# Mutations in a minibinder against a bacterial four helix bundle protein

Target, a bacterial four helix bundle protein: MGKIKSYEDLFVFQKADDLAVRIYEVTTAFPKHELYGLVSQMRRAAVSVPSNIVEGFTSHTRKEYVHFLRIAWGSLAELEYQIKFSKRIGYLKEKKVIDELVERTTEIGKMLNGLISKLKTSN

Starting binder: RSRTEEKARAAVREARENGGSKEAAEQAASEINRLLEESDDDEIIEYILIDMAAFVSWLAEEASR

Predicted starting complex, target first:
């Protein structure tokens, strides 16, 4: 991988990236008929979070960074809904796994909000 | 890595290693905010410090629950 890249040093990126991996793992247990349905949608939303963090960070402007962080926040909200939806229809059954995923989305959401707020006030 | 970034990382490391107490996280947040106010404005360093501040703020919230 070479030298550490600066976006890889971001805690918010690391946590979003780890959550995306976790979503891939968890959704392998979903019904096969969902592979191109809910599974595909959840995995897209999950990867979109760190992808937008990277795109914003590397844009080299504060305004674009905030823009992409807000997109990342939207993708995270979509994923959080999809996690709760998966619980409701019985695809996520283990309370421990559900609680883990909800906690991770909450943490990342608060970090994103903190970043956006701080970047706007330091304009 | 700049000296400012190194100091911020040390503060985060200390907050994580000392059991994640609210007090340690708040001390780390204060130090990072001080560094942001004092440092020259290398934008990349600023963004990294803001990220660290968001993380330690979450640690402080979690410790309060």
């Amino acid at each position: 991988m070479g030298k550490i890249k600066s976006y890889e040093d971001l805690f918010v990126f690391q946590k979003a990236d780890d959550l995306a991996v976790r979503i891939y793992e968890v959704t392998t247990a979903f019904p096969k008929h969902e592979l191109y349905g809910l599974v595909s949608q959840m995995r897209r939303a999950a990867v979109s979070v760190p992808s937008n963090i990277v795109e914003g960070f590397t844009s080299h402007t504060r305004k674009e960074y905030v823009h992409f962080l807000r997109i990342a926040w939207g993708s995270l909200a979509e994923l959080e809904y999809q996690i709760k939806f998966s619980k409701r229809i019985g695809y996520l059954k283990e309370k421990k796994v559900i609680d883990e995923l909800v906690e991770r989305t909450t943490e990342i959401g608060k970090m994103l909000n903190g970043l956006i707020s701080k970047l706007k006030t330091s304009n | 890595r700049s000296r400012t970034e190194e100091k911020a990382r040390a503060a985060v490391r200390e907050a994580r290693e000392n059991g994640g107490s609210k007090e340690a996280a708040e001390q780390a947040a204060s130090e990072i905010n001080r560094l942001l106010e004092e440092s020259d404005d290398d934008e990349i360093i600023e963004y990294i410090l803001i990220d660290m501040a968001a993380f330690v703020s979450w640690l402080a919230e979690e410790a309060s629950r």

All structures and binding outcomes here are computed predictions, not measurements.

## I48T/M52L/F55T/E62N

Binder F55 packed against target F11, K15 and M111, and M52 against F11. I48 grazed target L10 and F57, while E62 lay near the like-charged E103. Predicted affinity fell sharply, and no reliable pose emerged. Replacing the F55 ring with a small polar side chain plausibly removed important packing, although the mutations were not separated.

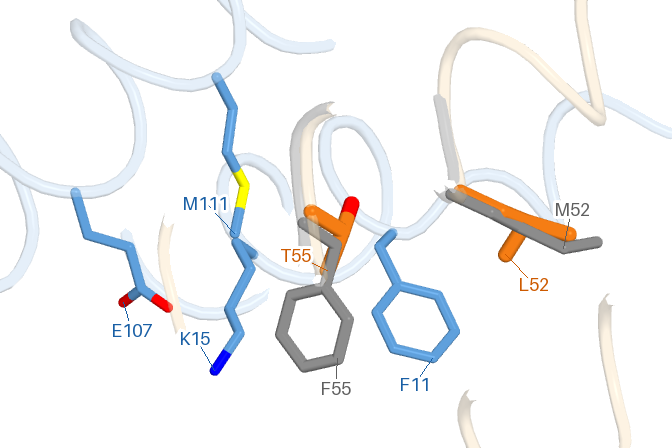
F55T and M52L near target F11, K15, E107 and M111, with old side chains gray, new ones orange and target residues blue. In every panel, a dashed line is a polar contact in that particular model; some don't hold up in repeat predictions, and the text doesn't count them.

## R9E/R16N/I44V/E46L

Binder R9 and E46 formed salt bridges with target D9 and R62, respectively. I44 packed on target F57, and R16 brushed F11. The candidate was a poorer predicted binder. E9 paired with target K5, but V44 and L46 made only marginal contacts and N16 none that lasted. The new ion pair apparently did not offset these losses.

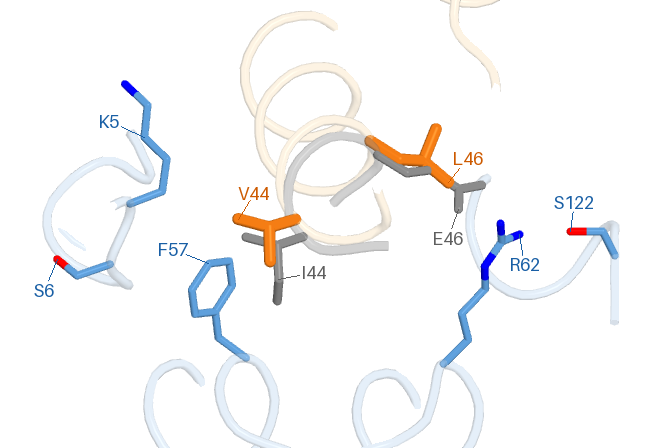
I44V and E46L with target K5, S6, F57, R62 and S122.

## I50L/D51V

Binder I50 rested on target L115 and K118. D51 packed against target L10 and F11 and hydrogen-bonded to the backbone of F11 and V12. This candidate was expected to bind far more weakly and had no dependable pose. Valine cannot accept hydrogen bonds through its side chain, which may have left those backbone groups without a partner.

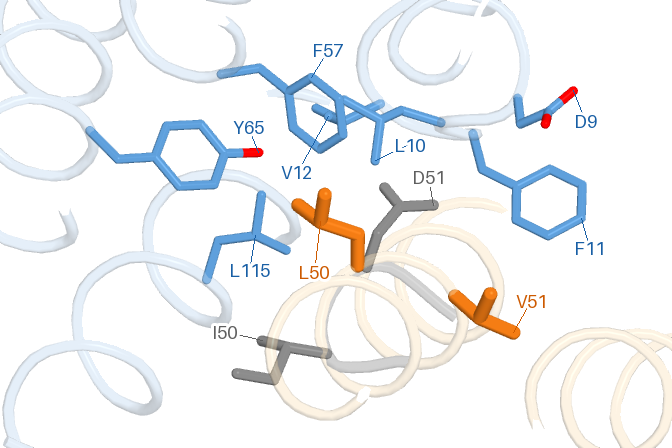
D51V and I50L overlaid on the baseline pose, with target D9, L10, F11, V12, F57, Y65 and L115.

## N33S/E43K/D51Y/M52I

Binder N33 hydrogen-bonded to target K118, E43 grazed H60, and D51 and M52 both met F11. Predicted affinity decreased greatly, leaving the placement uncertain. Tyrosine is probably too long to reproduce the aspartate's backbone bonds, though the other mutations may have contributed.

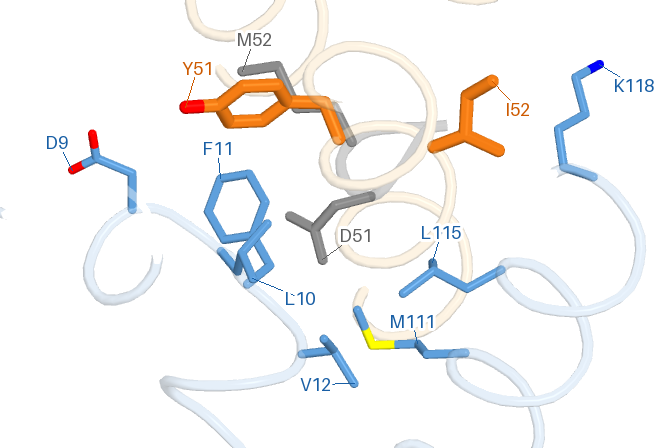
D51Y and M52I overlaid on the baseline pose, with target D9, L10, F11, V12, M111, L115 and K118.

## R1M/R16K/A54V/W58Y

Binder A54 touched only target M111, while W58 packed along T106, E107 and K110 and hydrogen-bonded to E107. R16 brushed target F11, and R1 had no stable contact. Predicted affinity increased, and this candidate became the baseline.

V54 reached target G114, L115 and K118 as well as M111. Y58 retained packing on target E107 and K110 without the hydrogen bond, and M1 and K16 stayed clear. Valine filling the space over glycine, which has no side chain, is a likely but unisolated explanation.

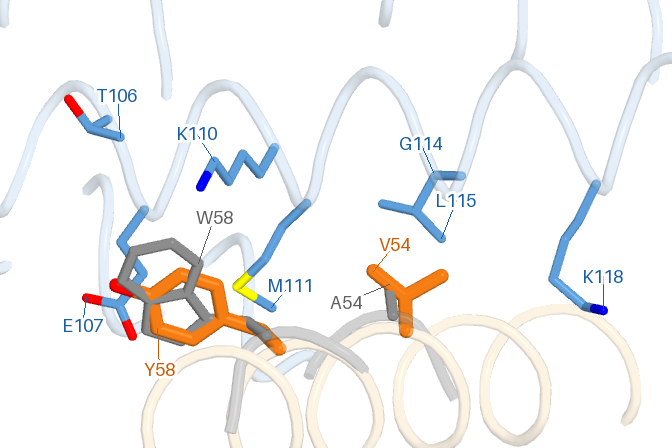
W58Y and A54V with target T106, E107, K110, M111, G114, L115 and K118.

## R9F/L36A/E46A/F55L

Binder F55 lay against target F11, K15 and M111, and E46 paired with R62. R9 scarcely reached target D9, and L36 made no steady target contact. The result was a much poorer predicted binder with no credible pose. Leucine may not replace the broad aromatic face of F55, and L36A could also have loosened the binder's own fold.

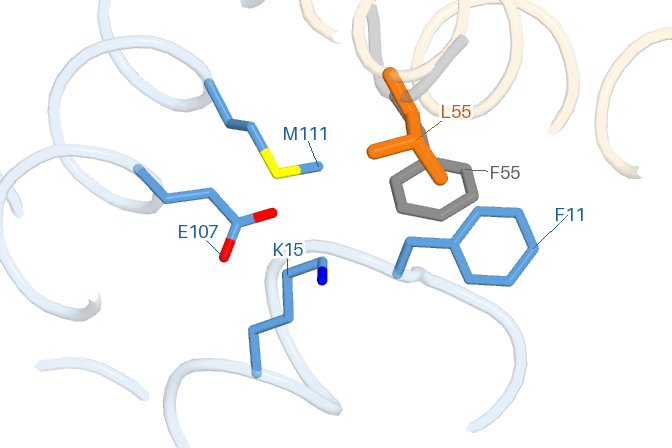
F55L with target F11, K15, E107 and M111.

## R9L/Y47R

Binder Y47 packed on target F57, R62, Y65 and L119 and hydrogen-bonded to the R62 backbone, while R9 grazed D9. The candidate was expected to be a weaker binder. R47 bonded to the backbone of target G56, F57, S59 and T61 and kept the F57 and Y65 packing, but lost R62 and L119. L9 made no lasting contact. Either mutation could have caused the decline.

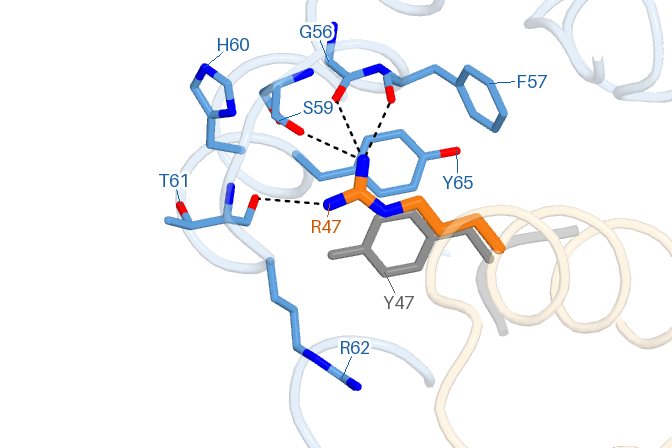
Y47R with target G56, F57, S59, H60, T61, R62 and Y65.

## D51F/E61D

Binder D51 held the backbone of target F11 and V12, and E61 packed and formed a salt bridge with K110. Predicted affinity dropped steeply, and the model found no convincing pose. As with the earlier replacements of D51, lost backbone hydrogen bonds were the likeliest cause.

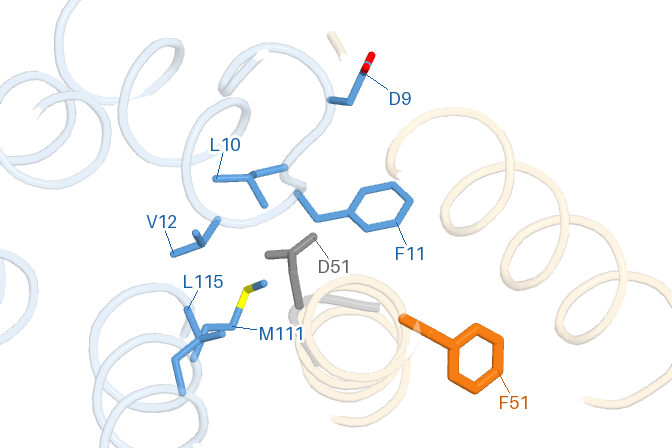
D51F overlaid on the baseline pose, with target D9, L10, F11, V12, M111 and L115.

## K16R/L49V

Neither binder K16 nor L49 had a steady target contact. Predicted affinity was essentially unchanged, and the baseline was kept. R16 only brushed target F11 and V49 stayed off the interface, consistent with peripheral positions tolerating conservative changes.

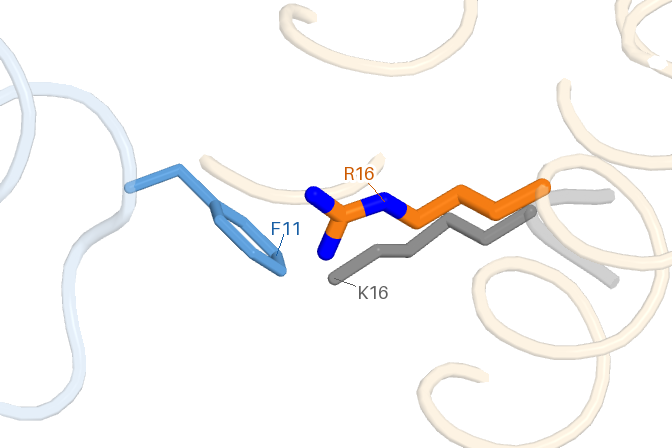
K16R beside target F11.

## I50M/Y58V

Binder I50 packed on target K118, and Y58 on E107 and K110. The candidate was a better predicted binder, and both mutations were carried forward. M50 extended to target L119 while retaining K118, and V58 packed on K110 and M111. Both thus gained a hydrophobic partner, which may explain the improvement, and position 58 evidently did not need a ring.

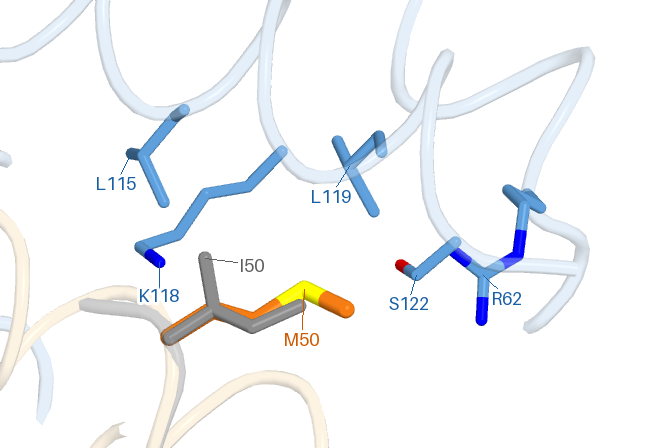
I50M with target R62, L115, K118, L119 and S122.

## E46I/I48W/E61D

Binder E46 and E61 formed salt bridges with target R62 and K110, respectively, and I48 packed on K5 and F57. Predicted affinity decreased. I46 hardly reached target R62, which paired with binder E43 instead. W48 lay against target D9, and the shorter D61 lost K110. Trading the F57 packing for a bulky ring beside an acidic residue may have been part of the cost.

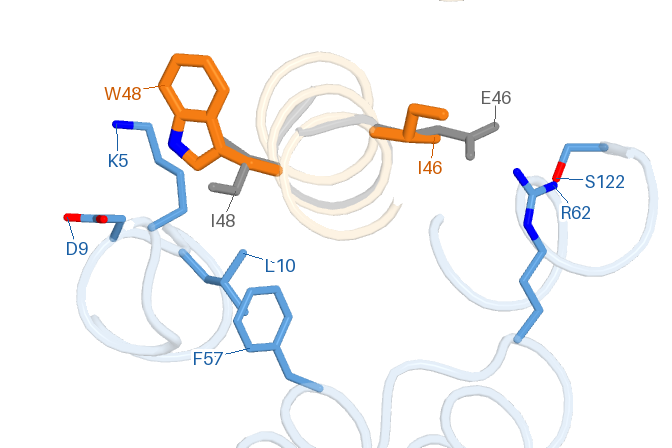
I48W and E46I with target K5, D9, L10, F57, R62 and S122.

## E43Q/I44T

Binder E43 skirted target H60 and R62, while I44 packed on K5, F57 and H60. The candidate was expected to bind about as well as the baseline and was not adopted. Q43 grazed target S59 and H60, and T44 kept only K5. This end of binder helix 3 appeared tolerant of neutral polar residues.

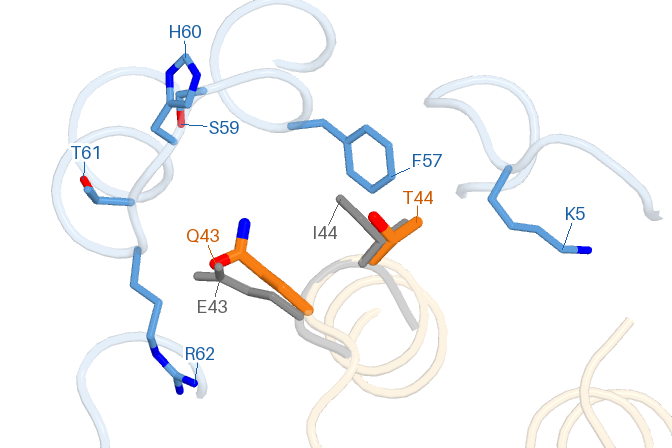
I44T and E43Q with target K5, F57, S59, H60, T61 and R62.

## E43Q/A53E

Binder A53 lightly touched target K118, and E43 lay at the edge of H60 and R62. A large decrease in predicted affinity followed. E53 formed a salt bridge with target K118, but binder E5 lost its contacts with K5, and V12 its packing on F11. Since E43Q was tolerated in the previous candidate, A53E was the probable cause, perhaps by shifting how the binder sat.

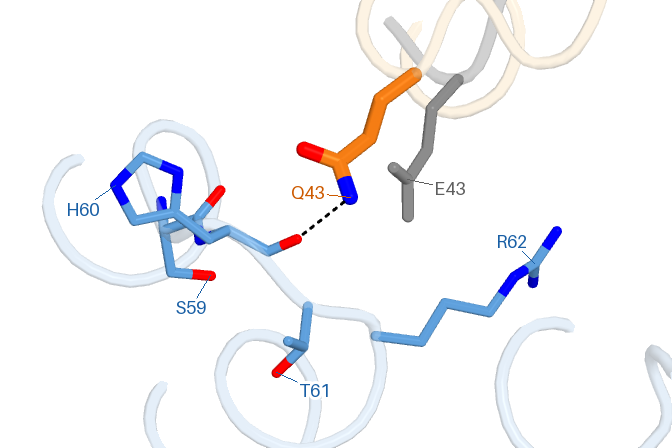
E43Q with target S59, H60, T61 and R62.

## M50E/M52I/V54N

Binder M50 packed on target K118 and L119, M52 on F11, and V54 on M111, G114, L115 and K118. This was a far poorer predicted binder. E50 left its packing partners for a salt bridge with target R62, N54 hydrogen-bonded to the M111 backbone, and I52 still met F11. Placing a charge and an amide against a largely nonpolar surface probably cost more in lost hydration than the new bonds returned.

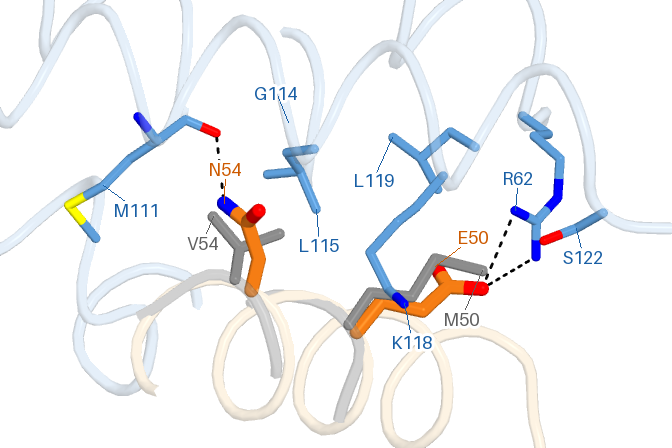
V54N and M50E with target R62, M111, G114, L115, K118, L119 and S122.

## I48Y/D51F/V58W

Binder I48 contacted target K5 and F57, D51 bonded to the F11 and V12 backbone, and V58 packed on K110 and M111. Expected binding was much weaker, with no trustworthy pose. Tryptophan had been accommodated at position 58 in the starting design, so D51F was the stronger suspect, possibly compounded by bulk at position 48.

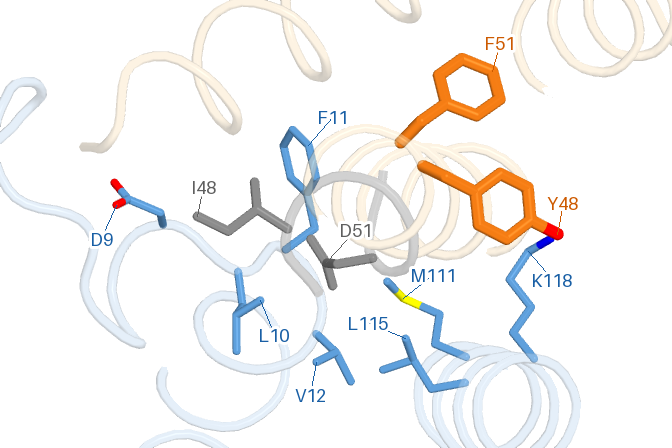
I48Y and D51F overlaid on the baseline pose, with target D9, L10, F11, V12, M111, L115 and K118.

## E46R/M50N/E61D

Binder E46 paired with target R62, M50 packed on K118 and L119, and E61 paired with K110. Predicted affinity held roughly level, so the baseline stood. R46 had no stable partner, N50 kept only target K118, and D61 preserved the K110 salt bridge. Neither the acid at position 46 nor the methionine's reach to L119 therefore seemed essential.

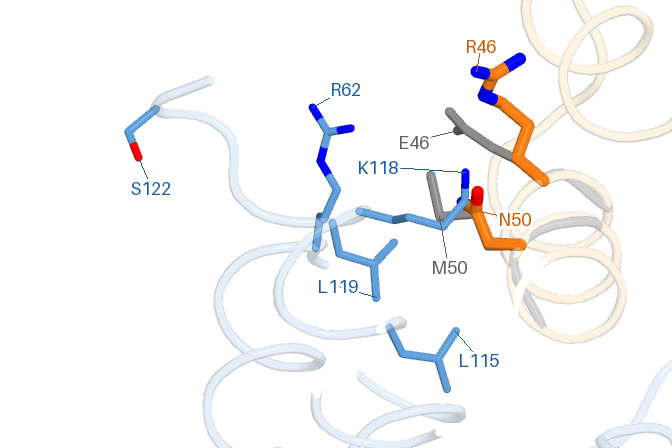
M50N and E46R with target R62, L115, K118, L119 and S122.

## D41L/Y47R/M50L

Binder Y47 packed on target F57, Y65 and L119 and bonded to the R62 backbone. M50 met target K118 and L119, while the loop residue D41 had no steady contact. The candidate was a comparable predicted binder and was not retained.

L50 matched the methionine's contacts, which pointed to D51V as the liability in I50L/D51V. L41 stayed clear, and R47 again packed on target F57 and Y65 and bonded to the backbone of G56, F57, S59 and T61. Arginine could apparently substitute for tyrosine here, without evident benefit.

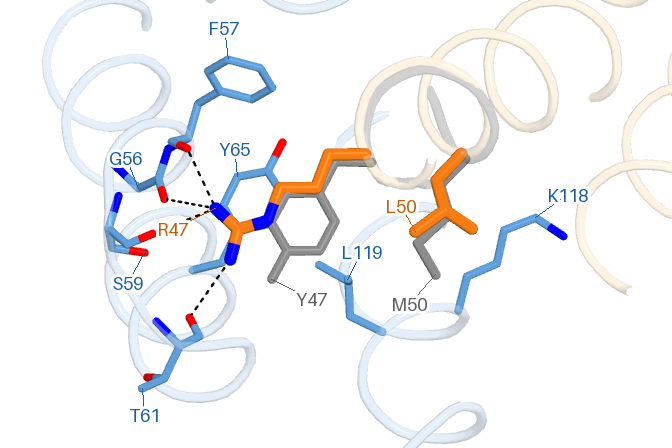
Y47R and M50L with target G56, F57, S59, T61, Y65, K118 and L119.

## N33D/E46K/E62D

Binder N33 hydrogen-bonded to target K118, E46 paired with R62, and E62 had no persistent contact. The candidate was expected to be a stronger binder and became the baseline.

D33 and D62 formed salt bridges with target K118 and K110, respectively. K46 hydrogen-bonded to the target N123 backbone, while binder E43 took over the pairing with R62. These gains presumably outweighed the like charges now close together, K46 with target R62 and D62 with target E107, although individual contributions were unresolved.

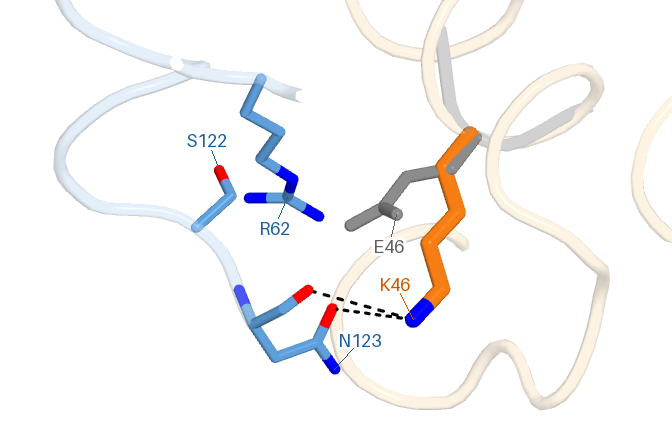
E46K with target R62, S122 and N123.

## E5L/E43P/D51V/M52R

Binder E5 and E43 formed salt bridges with target K5 and R62, respectively. D51 bonded to the target F11 and V12 backbone, and M52 packed on F11. Predicted affinity fell markedly, and no pose could be assigned with confidence. Every candidate lacking D51 had behaved this way, though this one also removed ion pairs and placed a charge beside a nonpolar ring.

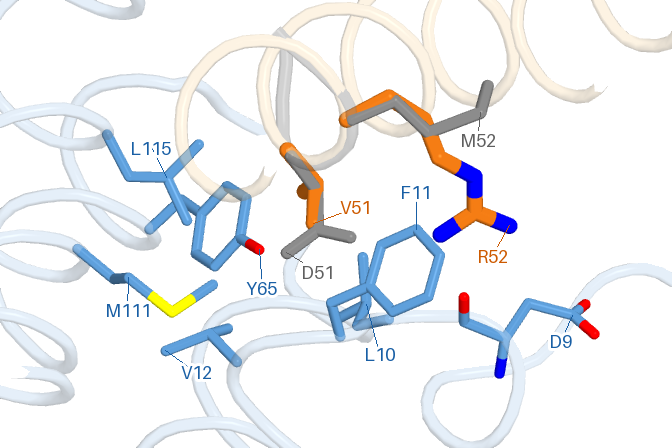
D51V and M52R overlaid on the baseline pose, with target D9, L10, F11, V12, Y65, M111 and L115.

## The final design and the target's preferences

The best design was the N33D/E46K/E62D candidate, which differed from the start by R1M/R16K/N33D/E46K/I50M/A54V/W58V/E62D. It was a far better predicted binder than the starting design, with a confidently modelled interface.

Final binder: MSRTEEKARAAVREAKENGGSKEAAEQAASEIDRLLEESDDDEIIKYILMDMAVFVSVLAEDASR

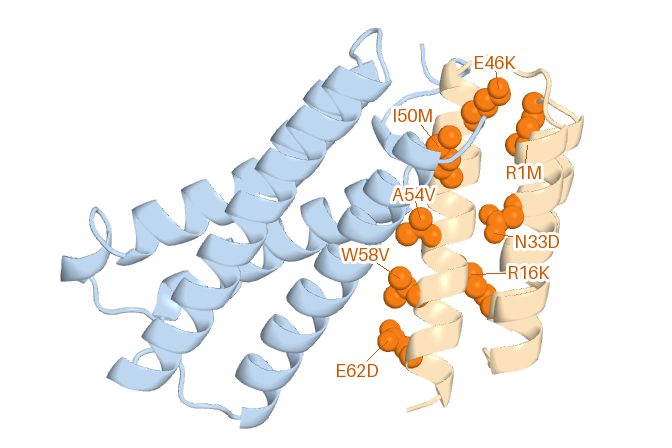
The final complex, with the target pale blue, the binder pale orange and side chains that differ from the start as orange spheres.

The predictions favored an interface carried by binder helix 3, with aspartate at position 51 bonding to the backbone of target F11 and V12, and phenylalanine at 55 against F11, K15 and M111. Neither was replaced without a large predicted loss, although neither was changed alone. Around them, the favored residues were valine at 54 over target G114, valine at 58 beside M111, methionine or leucine at 50 near L119, and tyrosine at 47 against F57 and Y65. Isoleucine at 48 and methionine at 52 completed the nonpolar surface.

At the rim, the predictions favored acidic binder residues facing the target's basic ones: E5 with K5, D33 with K118, E43 with R62, and E61 and D62 with K110. They argued against nonpolar or aromatic residues at 51, smaller ones at 55, large rings at 48, and probably glutamate at 50 or 53 and asparagine at 54. A new salt bridge was no guarantee of higher predicted affinity when it came at the expense of packing.